The target is a bacterial transketolase.

Target sequence: MASRESSGRVLNAVAQAVPWLVGGSADLSPSTKTRLTFDGAGDFQAGQPGRNLHFGVREHAAAAIANGMALSKLRPYWSGFLIFSDYARGAIRLSALMEIPVLHVLTHDSIGVGEDGPTHQPVEQLISLRAIPGLLVFRPADANEVVETWRIVTALRHEPAALVLSRQALPTLDRGIFAPAAGVANAPTCWPRPTPAHPRILLATGSEVHLALAAREELQADGVGTRVVSMPCWELFDRQPQRYRDEVLPPSVTARVAVEQASTLGWDRYVGDGGAVIGMHTFGASAPLKQLLDKFGFTSERIVERARECLAAARQP

Starting minibinder sequence: RPNYPSLKSPGVRAFLAALFGLKNDAQIDAFSAGIEDYYNTDYLLDIFLVFDENDRIEEVIVERR

Predicted starting complex, target first:
Amino acid sequence: MASRESSGRVLNAVAQAVPWLVGGSADLSPSTKTRLTFDGAGDFQAGQPGRNLHFGVREHAAAAIANGMALSKLRPYWSGFLIFSDYARGAIRLSALMEIPVLHVLTHDSIGVGEDGPTHQPVEQLISLRAIPGLLVFRPADANEVVETWRIVTALRHEPAALVLSRQALPTLDRGIFAPAAGVANAPTCWPRPTPAHPRILLATGSEVHLALAAREELQADGVGTRVVSMPCWELFDRQPQRYRDEVLPPSVTARVAVEQASTLGWDRYVGDGGAVIGMHTFGASAPLKQLLDKFGFTSERIVERARECLAAARQP
Amino acid sequence: RPNYPSLKSPGVRAFLAALFGLKNDAQIDAFSAGIEDYYNTDYLLDIFLVFDENDRIEEVIVERR
């Protein structure tokens, strides 16, 4: 199930418990999965109350109206494609400056868009949103992390959040093997659970977490422990005490590989000089998704290759 | 931090009535009280996923703590 679809199911359930949760999109709700479909939700129009707002093709206005609703203590969201956050940038920035709990739901987050091509495939938008002080940026890996993200954002009072969600289907991670998704609130989820004997670390967000887990399965054949860290929210991890951050990312472990279908800018702070980042260095391309993943190196095989290189380099005198 | 407008102001009350279909002062008052409770308390939700035998989401359950 795509994380946009998991988010839409969670949104619909949460909105029934939180009547003042209201929002819409610039006529993209079928694609962003943000339409409220339960009985009584309705469509807001002249003379007609409703919890579904229709902003037209006006992302800046949609985000600005959401800001206005938050100033009246409503819990607003607006939704669009991540690439179109460029049109709403000013209003997104203002939500952080004003310290208001607007939810920016931003789907189609990567080259996972496929054949629509580079005009619709974000590269720099994710890191540019992370540059906004006070904005929480979540890129959840599966339905369980989506649930934890919604639990966090519904409790926010003075912070906006961006939900960065996939178009494509993502596997649900095995809860019996992985750390609970509740770790989104305090820190990334780790696999395996914290132990000191992992000379390699793989970091990923969103749609790349399952690739990192597949790579770990192959890397275990080396007889060398490998930790996978799902890191859906940089800002929440950075707020943790130094002791916790060092438990997740021990300074002595320099063989680190991050994987994210976006610009690599900013990842060096987590992977360090001895690490590597698999990301985008160009704009995307128009092709079926599988060809794009192969072309740009978002495969478990590429992660394995880079992880082996990083460890070999770390062990050289 | 911003100063939030009063939920008692006529403009905000008219806005809530139009948006949510509230038909009288009692409904507006009850709705506004819910907003104030949400804003002023630790309004926490428990959210549970129920999966079918194919690991697809069958149901989402939301409970207020």

All structures and outcomes here are computed predictions, and none has been confirmed by experiment.

## Mutant 1: R1Y, E36Y

Together, R1Y and E36Y leave predicted binding about as strong as in the starting design, our first baseline. Binder R1 forms a salt bridge with target E99 and rests against H158, while binder E36, in helix 2, pairs with target K73. Neither tyrosine finds a lasting partner. The salt bridges therefore seem dispensable, although new hydrogen bonds from binder Y38 and Y39 may compensate. The baseline stays.

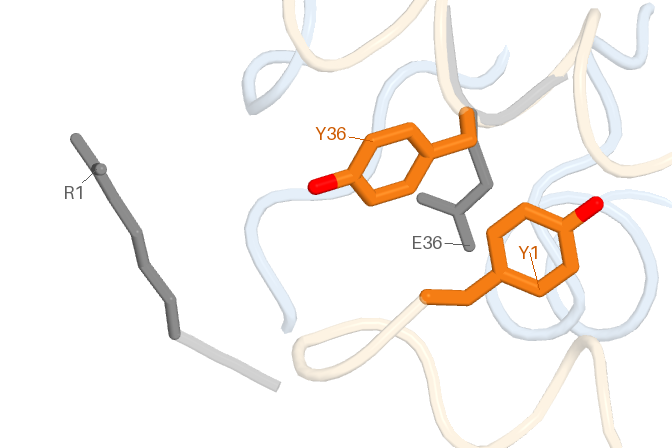
R1Y and E36Y, with the old binder laid onto the new pose, old side chains gray and new ones orange; target residues, elsewhere blue, are too distant to appear. Here and below, any dashes link polar atoms that lie close in one sampled model; the discussion ignores those that don't recur across predictions.

## Mutant 2: G34A, I35D

The G34A, I35D mutant is predicted to lower affinity sharply and is dropped. In helix 2, binder I35 lies against target W20 and K73, and binder G34 just grazes the same tryptophan. The mutant cannot be placed reliably, so its contacts are unknown. Putting a charged aspartate in a hydrophobic contact is a plausible cause, but the alanine may contribute.

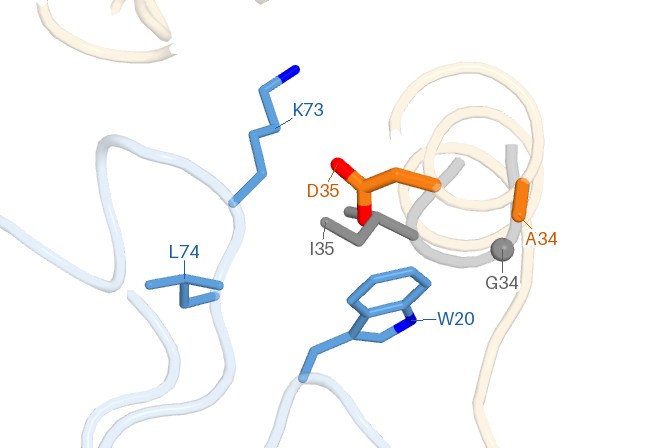
G34A and I35D with target W20, K73 and L74.

## Mutant 3: G34P, Y43W

For predicted binding, G34P with Y43W is neutral, and the baseline is unchanged. The proline makes fuller contact with target W20 than glycine does. The tryptophan, in a binder loop, trades a hydrogen bond to the backbone of target A17 for packing against V18 and W20. Meanwhile, binder F20 loses target W20, so gains and losses may cancel.

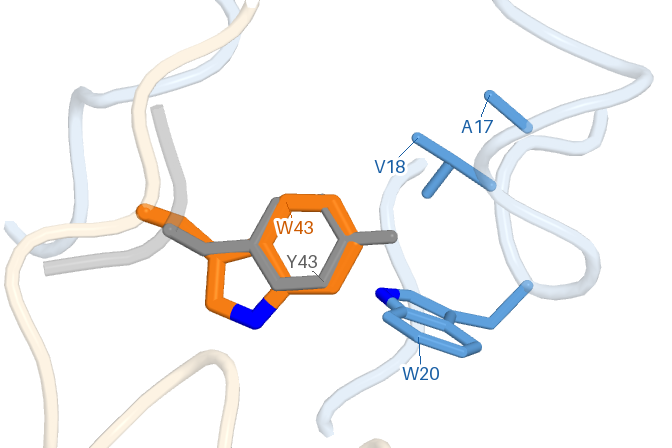
Y43W with target A17, V18 and W20.

## Mutant 4: G21F, I35F

With G21F and I35F, the design is a far weaker predicted binder than the baseline and is set aside. Binder G21, in a loop, only brushes target P49, whereas binder I35 sits on target W20 and K73. No dependable pose emerges for the mutant. A ring may be too bulky at position 35, or the loop may need glycine's flexibility.

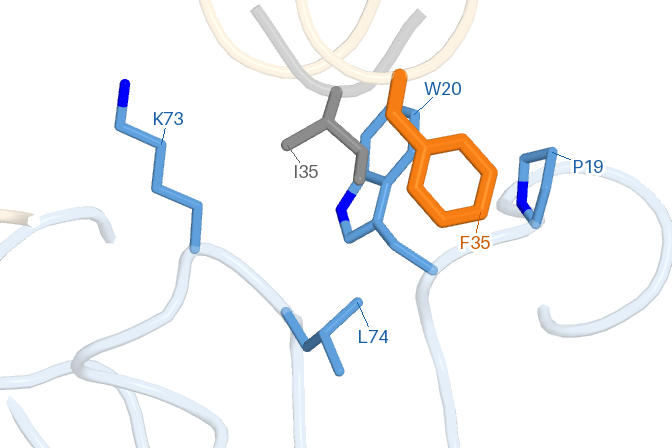
I35F with target P19, W20, K73 and L74.

## Mutant 5: F15W, E36W

The F15W, E36W mutant has a computed affinity similar to that of the baseline, which stays. Binder F15, in helix 1, touches target M69 and L74, and binder E36 pairs with target K73, but neither tryptophan holds a contact. Binder Y39 gains a hydrogen bond to the backbone of target L74 and packing against P101, perhaps offsetting these losses and those at target E99 and R157.

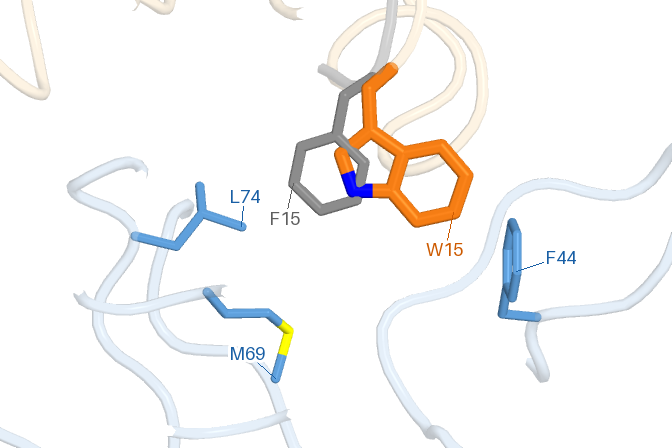
F15W with target F44, M69 and L74.

## Mutant 6: L19F, E58D

L19F with E58D is expected to be neutral for binding and is not kept. In helix 1, phenylalanine preserves leucine's packing against target V22 and F44 and its backbone hydrogen bond with G50, and also reaches L53. Binder position 58, in strand 2, only skims target R9 with either acid. Position 19 appears to have room for a larger hydrophobic group.

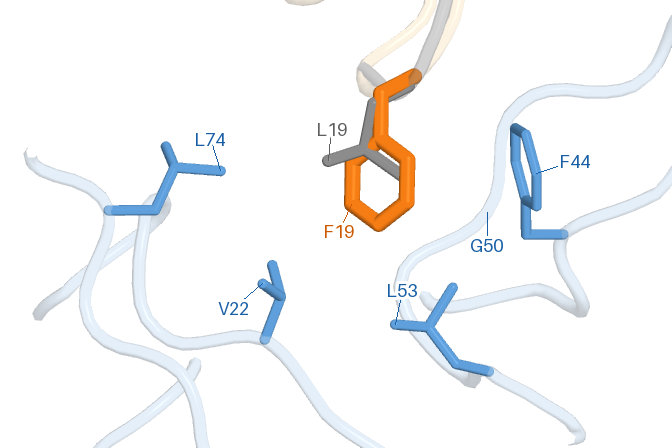
L19F with target V22, F44, G50, L53 and L74.

## Mutant 7: R1Q, Y38V

R1Q and Y38V render the binder less potent in the prediction, so the baseline stands. Binder Y38, in helix 2, nestles against target V18, W20 and R75 and hydrogen-bonds to R75 and the T154 backbone. Valine has neither the reach nor the hydroxyl for this. Since mutant 1 tolerates losing binder R1, Y38V is the likelier cause, though it is not tested alone and the mutant's pose is uncertain.

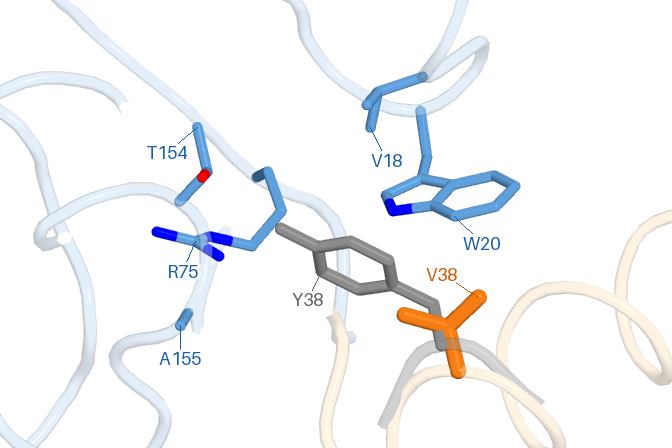
Y38V with target V18, W20, R75, T154 and A155.

## Mutant 8: R1G, P5L

The R1G, P5L mutant is predicted to enhance affinity and becomes the baseline. Glycine gives up the salt bridge to target E99. Leucine keeps proline's contact with target L71, loses S72 and adds a backbone-to-backbone hydrogen bond with L71. Nearby, binder Y4 gains a hydrogen bond to the backbone of target R157. Unlike proline, leucine has a backbone NH, which may help this N-terminal loop settle, but neither substitution can be credited alone.

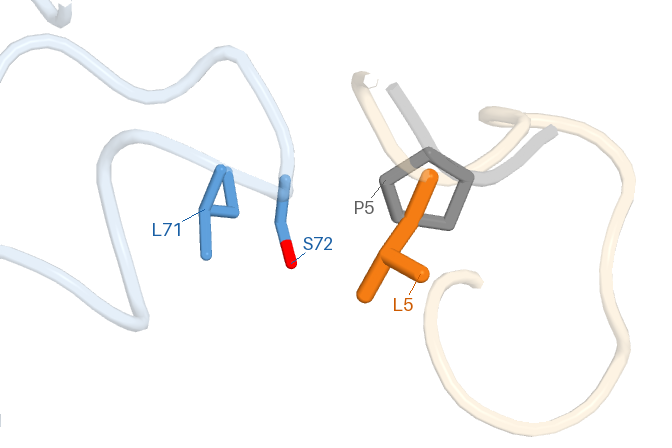
P5L with target L71 and S72.

## Mutant 9: I57K

For modelled binding, I57K is neutral and is not carried forward. Binder I57, in the loop between the strands, contacts target M1, S6 and R9, and its backbone hydrogen-bonds to R9. Lysine maintains none of this, and binder strand 1 also sheds some packing. New hydrogen bonds from binder Y38 and Y43 to target R157 may make up the difference.

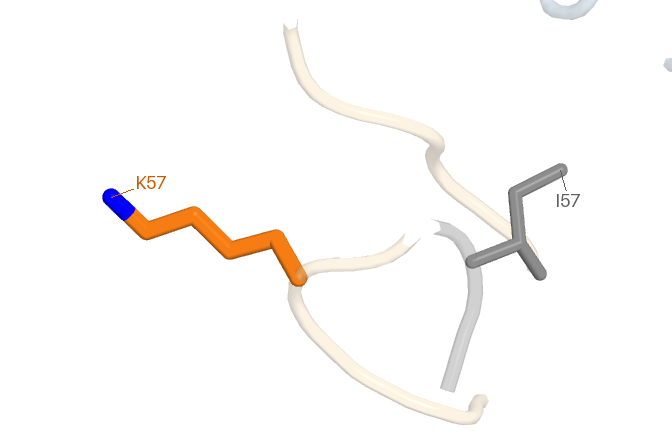
I57K, with the old binder laid onto the new pose and no target residue near enough to draw.

## Mutant 10: F15L

With F15L, the design is a stronger predicted binder than the baseline and replaces it. Phenylalanine contacts target M69 and L74, while leucine keeps only L74. Elsewhere, binder Y38 gains a hydrogen bond to target R157, and binder L19 loses target V22. The smaller side chain may let helix 1 sit more comfortably, though the contacts alone do not explain the gain.

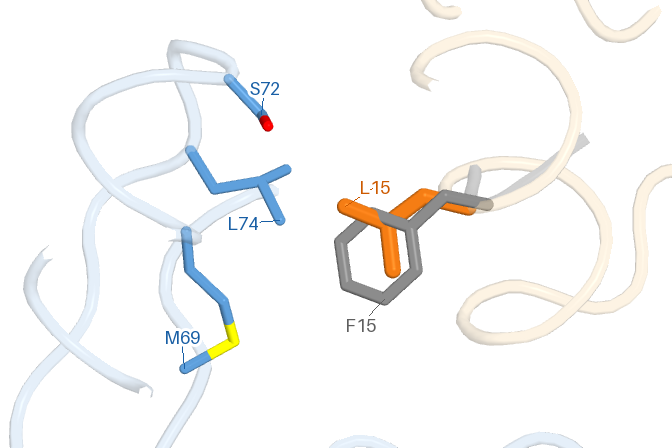
F15L with target M69, S72 and L74.

## Mutant 11: L16K, F31R

The L16K, F31R mutant has lower computed affinity than the baseline and is discarded. In helix 1, lysine retains leucine's contact with target L74 and adds a hydrogen bond to the S72 backbone. In helix 2, arginine scarcely reaches target P19 and W20, where phenylalanine packs. Losing that aromatic contact, or bringing charges onto nonpolar surface, probably outweighs the new bond.

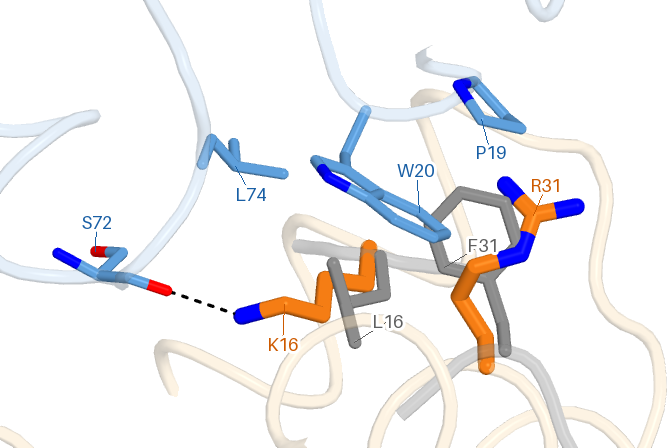
L16K and F31R with target P19, W20, S72 and L74.

## Mutant 12: L19R

Relative to the baseline, L19R is expected to be detrimental to binding, and leucine stays. Arginine keeps the contact with target F44 and the backbone bond with G50, and reaches L53 as phenylalanine does in mutant 6. However, binder L15 loses target L74, and binder Y38 loses its bond to target R157. This patch seems to accept size more readily than charge.

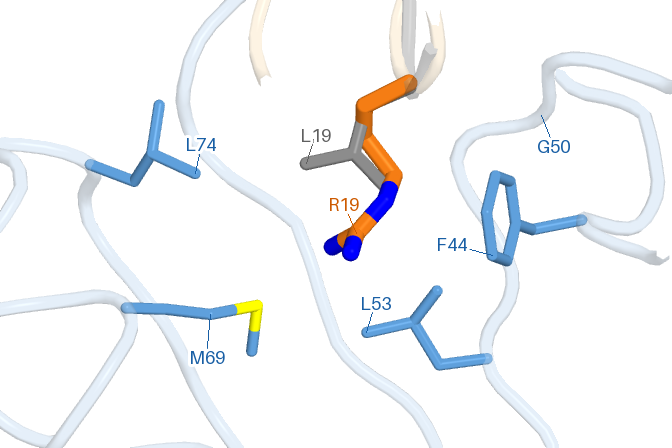
L19R with target F44, G50, L53, M69 and L74.

## Mutant 13: A18T

A18T makes predicted binding neither stronger nor weaker, so the baseline holds. Binder A18, in helix 1, lies at the fringe of target F44 and P49, and threonine extends far enough to rest against F44. That contact may be too modest to matter, or may be offset as binder R65 approaches the likewise positive target R151.

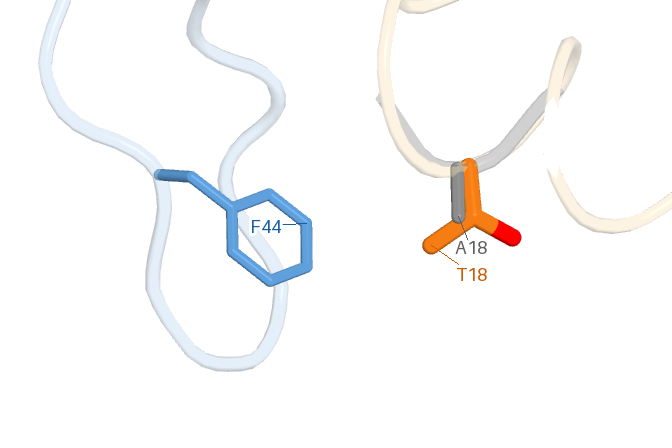
A18T with target F44.

## Mutant 14: L5P, A18V

The L5P, A18V mutant is predicted to preserve affinity and is not adopted. Proline removes the backbone hydrogen bond with target L71, while valine turns alanine's glancing contact with target F44 into real packing. The two effects may cancel, or binder L5 may matter less than mutant 8 suggests.

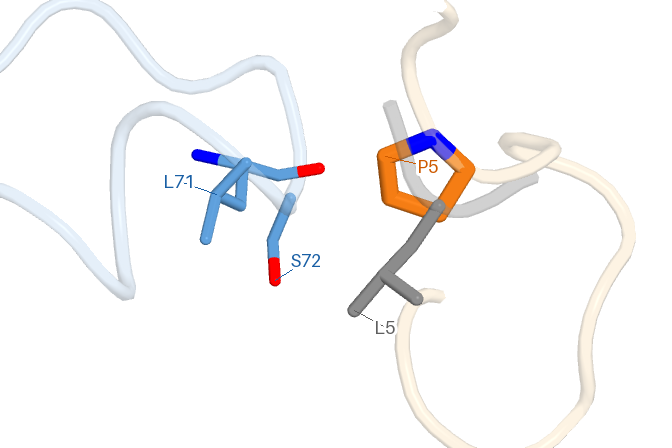
L5P with target L71 and S72.

## Mutant 15: Y43T, I47Y

For predicted binding, Y43T with I47Y is detrimental, and the baseline remains. Threonine loses tyrosine's contacts with target A17 and W20. Binder I47, in strand 1, fits among target V10, V147, W150 and R151; tyrosine there gives up V147 and W150 for V14 and a hydrogen bond to T154. Binder L49 and F51 also lose packing, which suggests a displaced strand, though either substitution could be responsible.

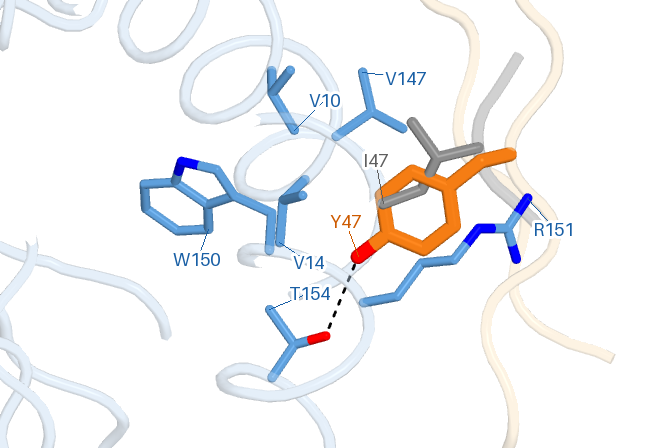
I47Y with target V10, V14, V147, W150, R151 and T154.

## Mutant 16: Y4Q, A18L

With Y4Q and A18L, the design is a stronger predicted binder than the baseline, and both are kept. Glutamine still lies against target L71 and K73, but hydrogen-bonds to the backbone of A70 instead of R157. Binder N3 gains a bond to the backbone of target M98. Binder L18, like alanine, only brushes target F44 and P49. The contacts point toward the N-terminal loop, although the substitutions are not tested separately.

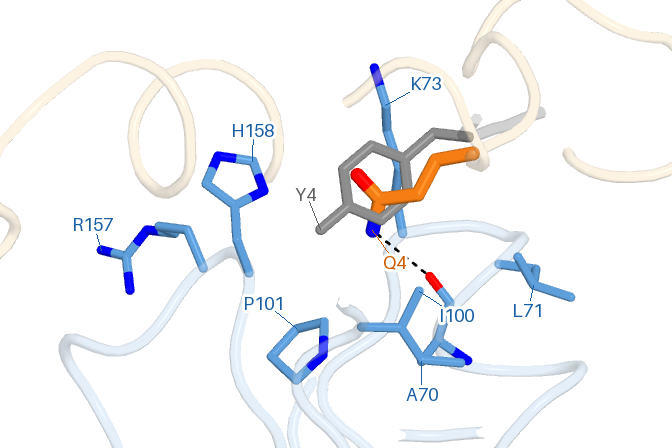
Y4Q with target A70, L71, K73, I100, P101, R157 and H158.

## What the target asks of a binder

Mutant 16 is the best design overall. It carries R1G, Y4Q, P5L, F15L and A18L, has a confidently modelled interface and is predicted to bind far better than the start.

Final sequence: GPNQLSLKSPGVRALLALLFGLKNDAQIDAFSAGIEDYYNTDYLLDIFLVFDENDRIEEVIVERR

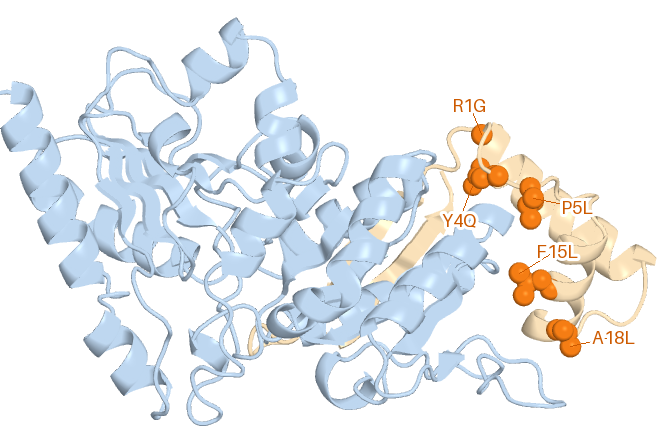
The final complex, with the target pale blue, the binder pale orange and side chains that differ from the start as orange spheres.

The predictions favor a largely hydrophobic face on the binder's helices. Helix 1 places L15 and L16 on target L74, and binder L19 on target F44. Single substitutions give the clearest evidence here: leucine beats phenylalanine at position 15 and arginine at 19. Helix 2 surrounds target W20 with aromatic F31, aliphatic I35 and Y38, which also hydrogen-bonds to target R75, T154 and R157. Every mutant altering one of these three binder residues fares worse, though each carries a second substitution.

Along the strands, binder I47, L49, V60 and V62 cover target helices with aliphatic side chains, and the predictions support keeping Y43 and I47 together. In the N-terminal loop, they favor a sequence that hydrogen-bonds to the target backbone, as binder N3, Q4 and L5 do.

The predictions argue against charge on the hydrophobic helical face and, less certainly, against shrinking Y38 or placing rings at binder positions 35 and 47. The salt bridges from binder R1 and E36 appear optional, and an added contact does not by itself mean stronger predicted binding.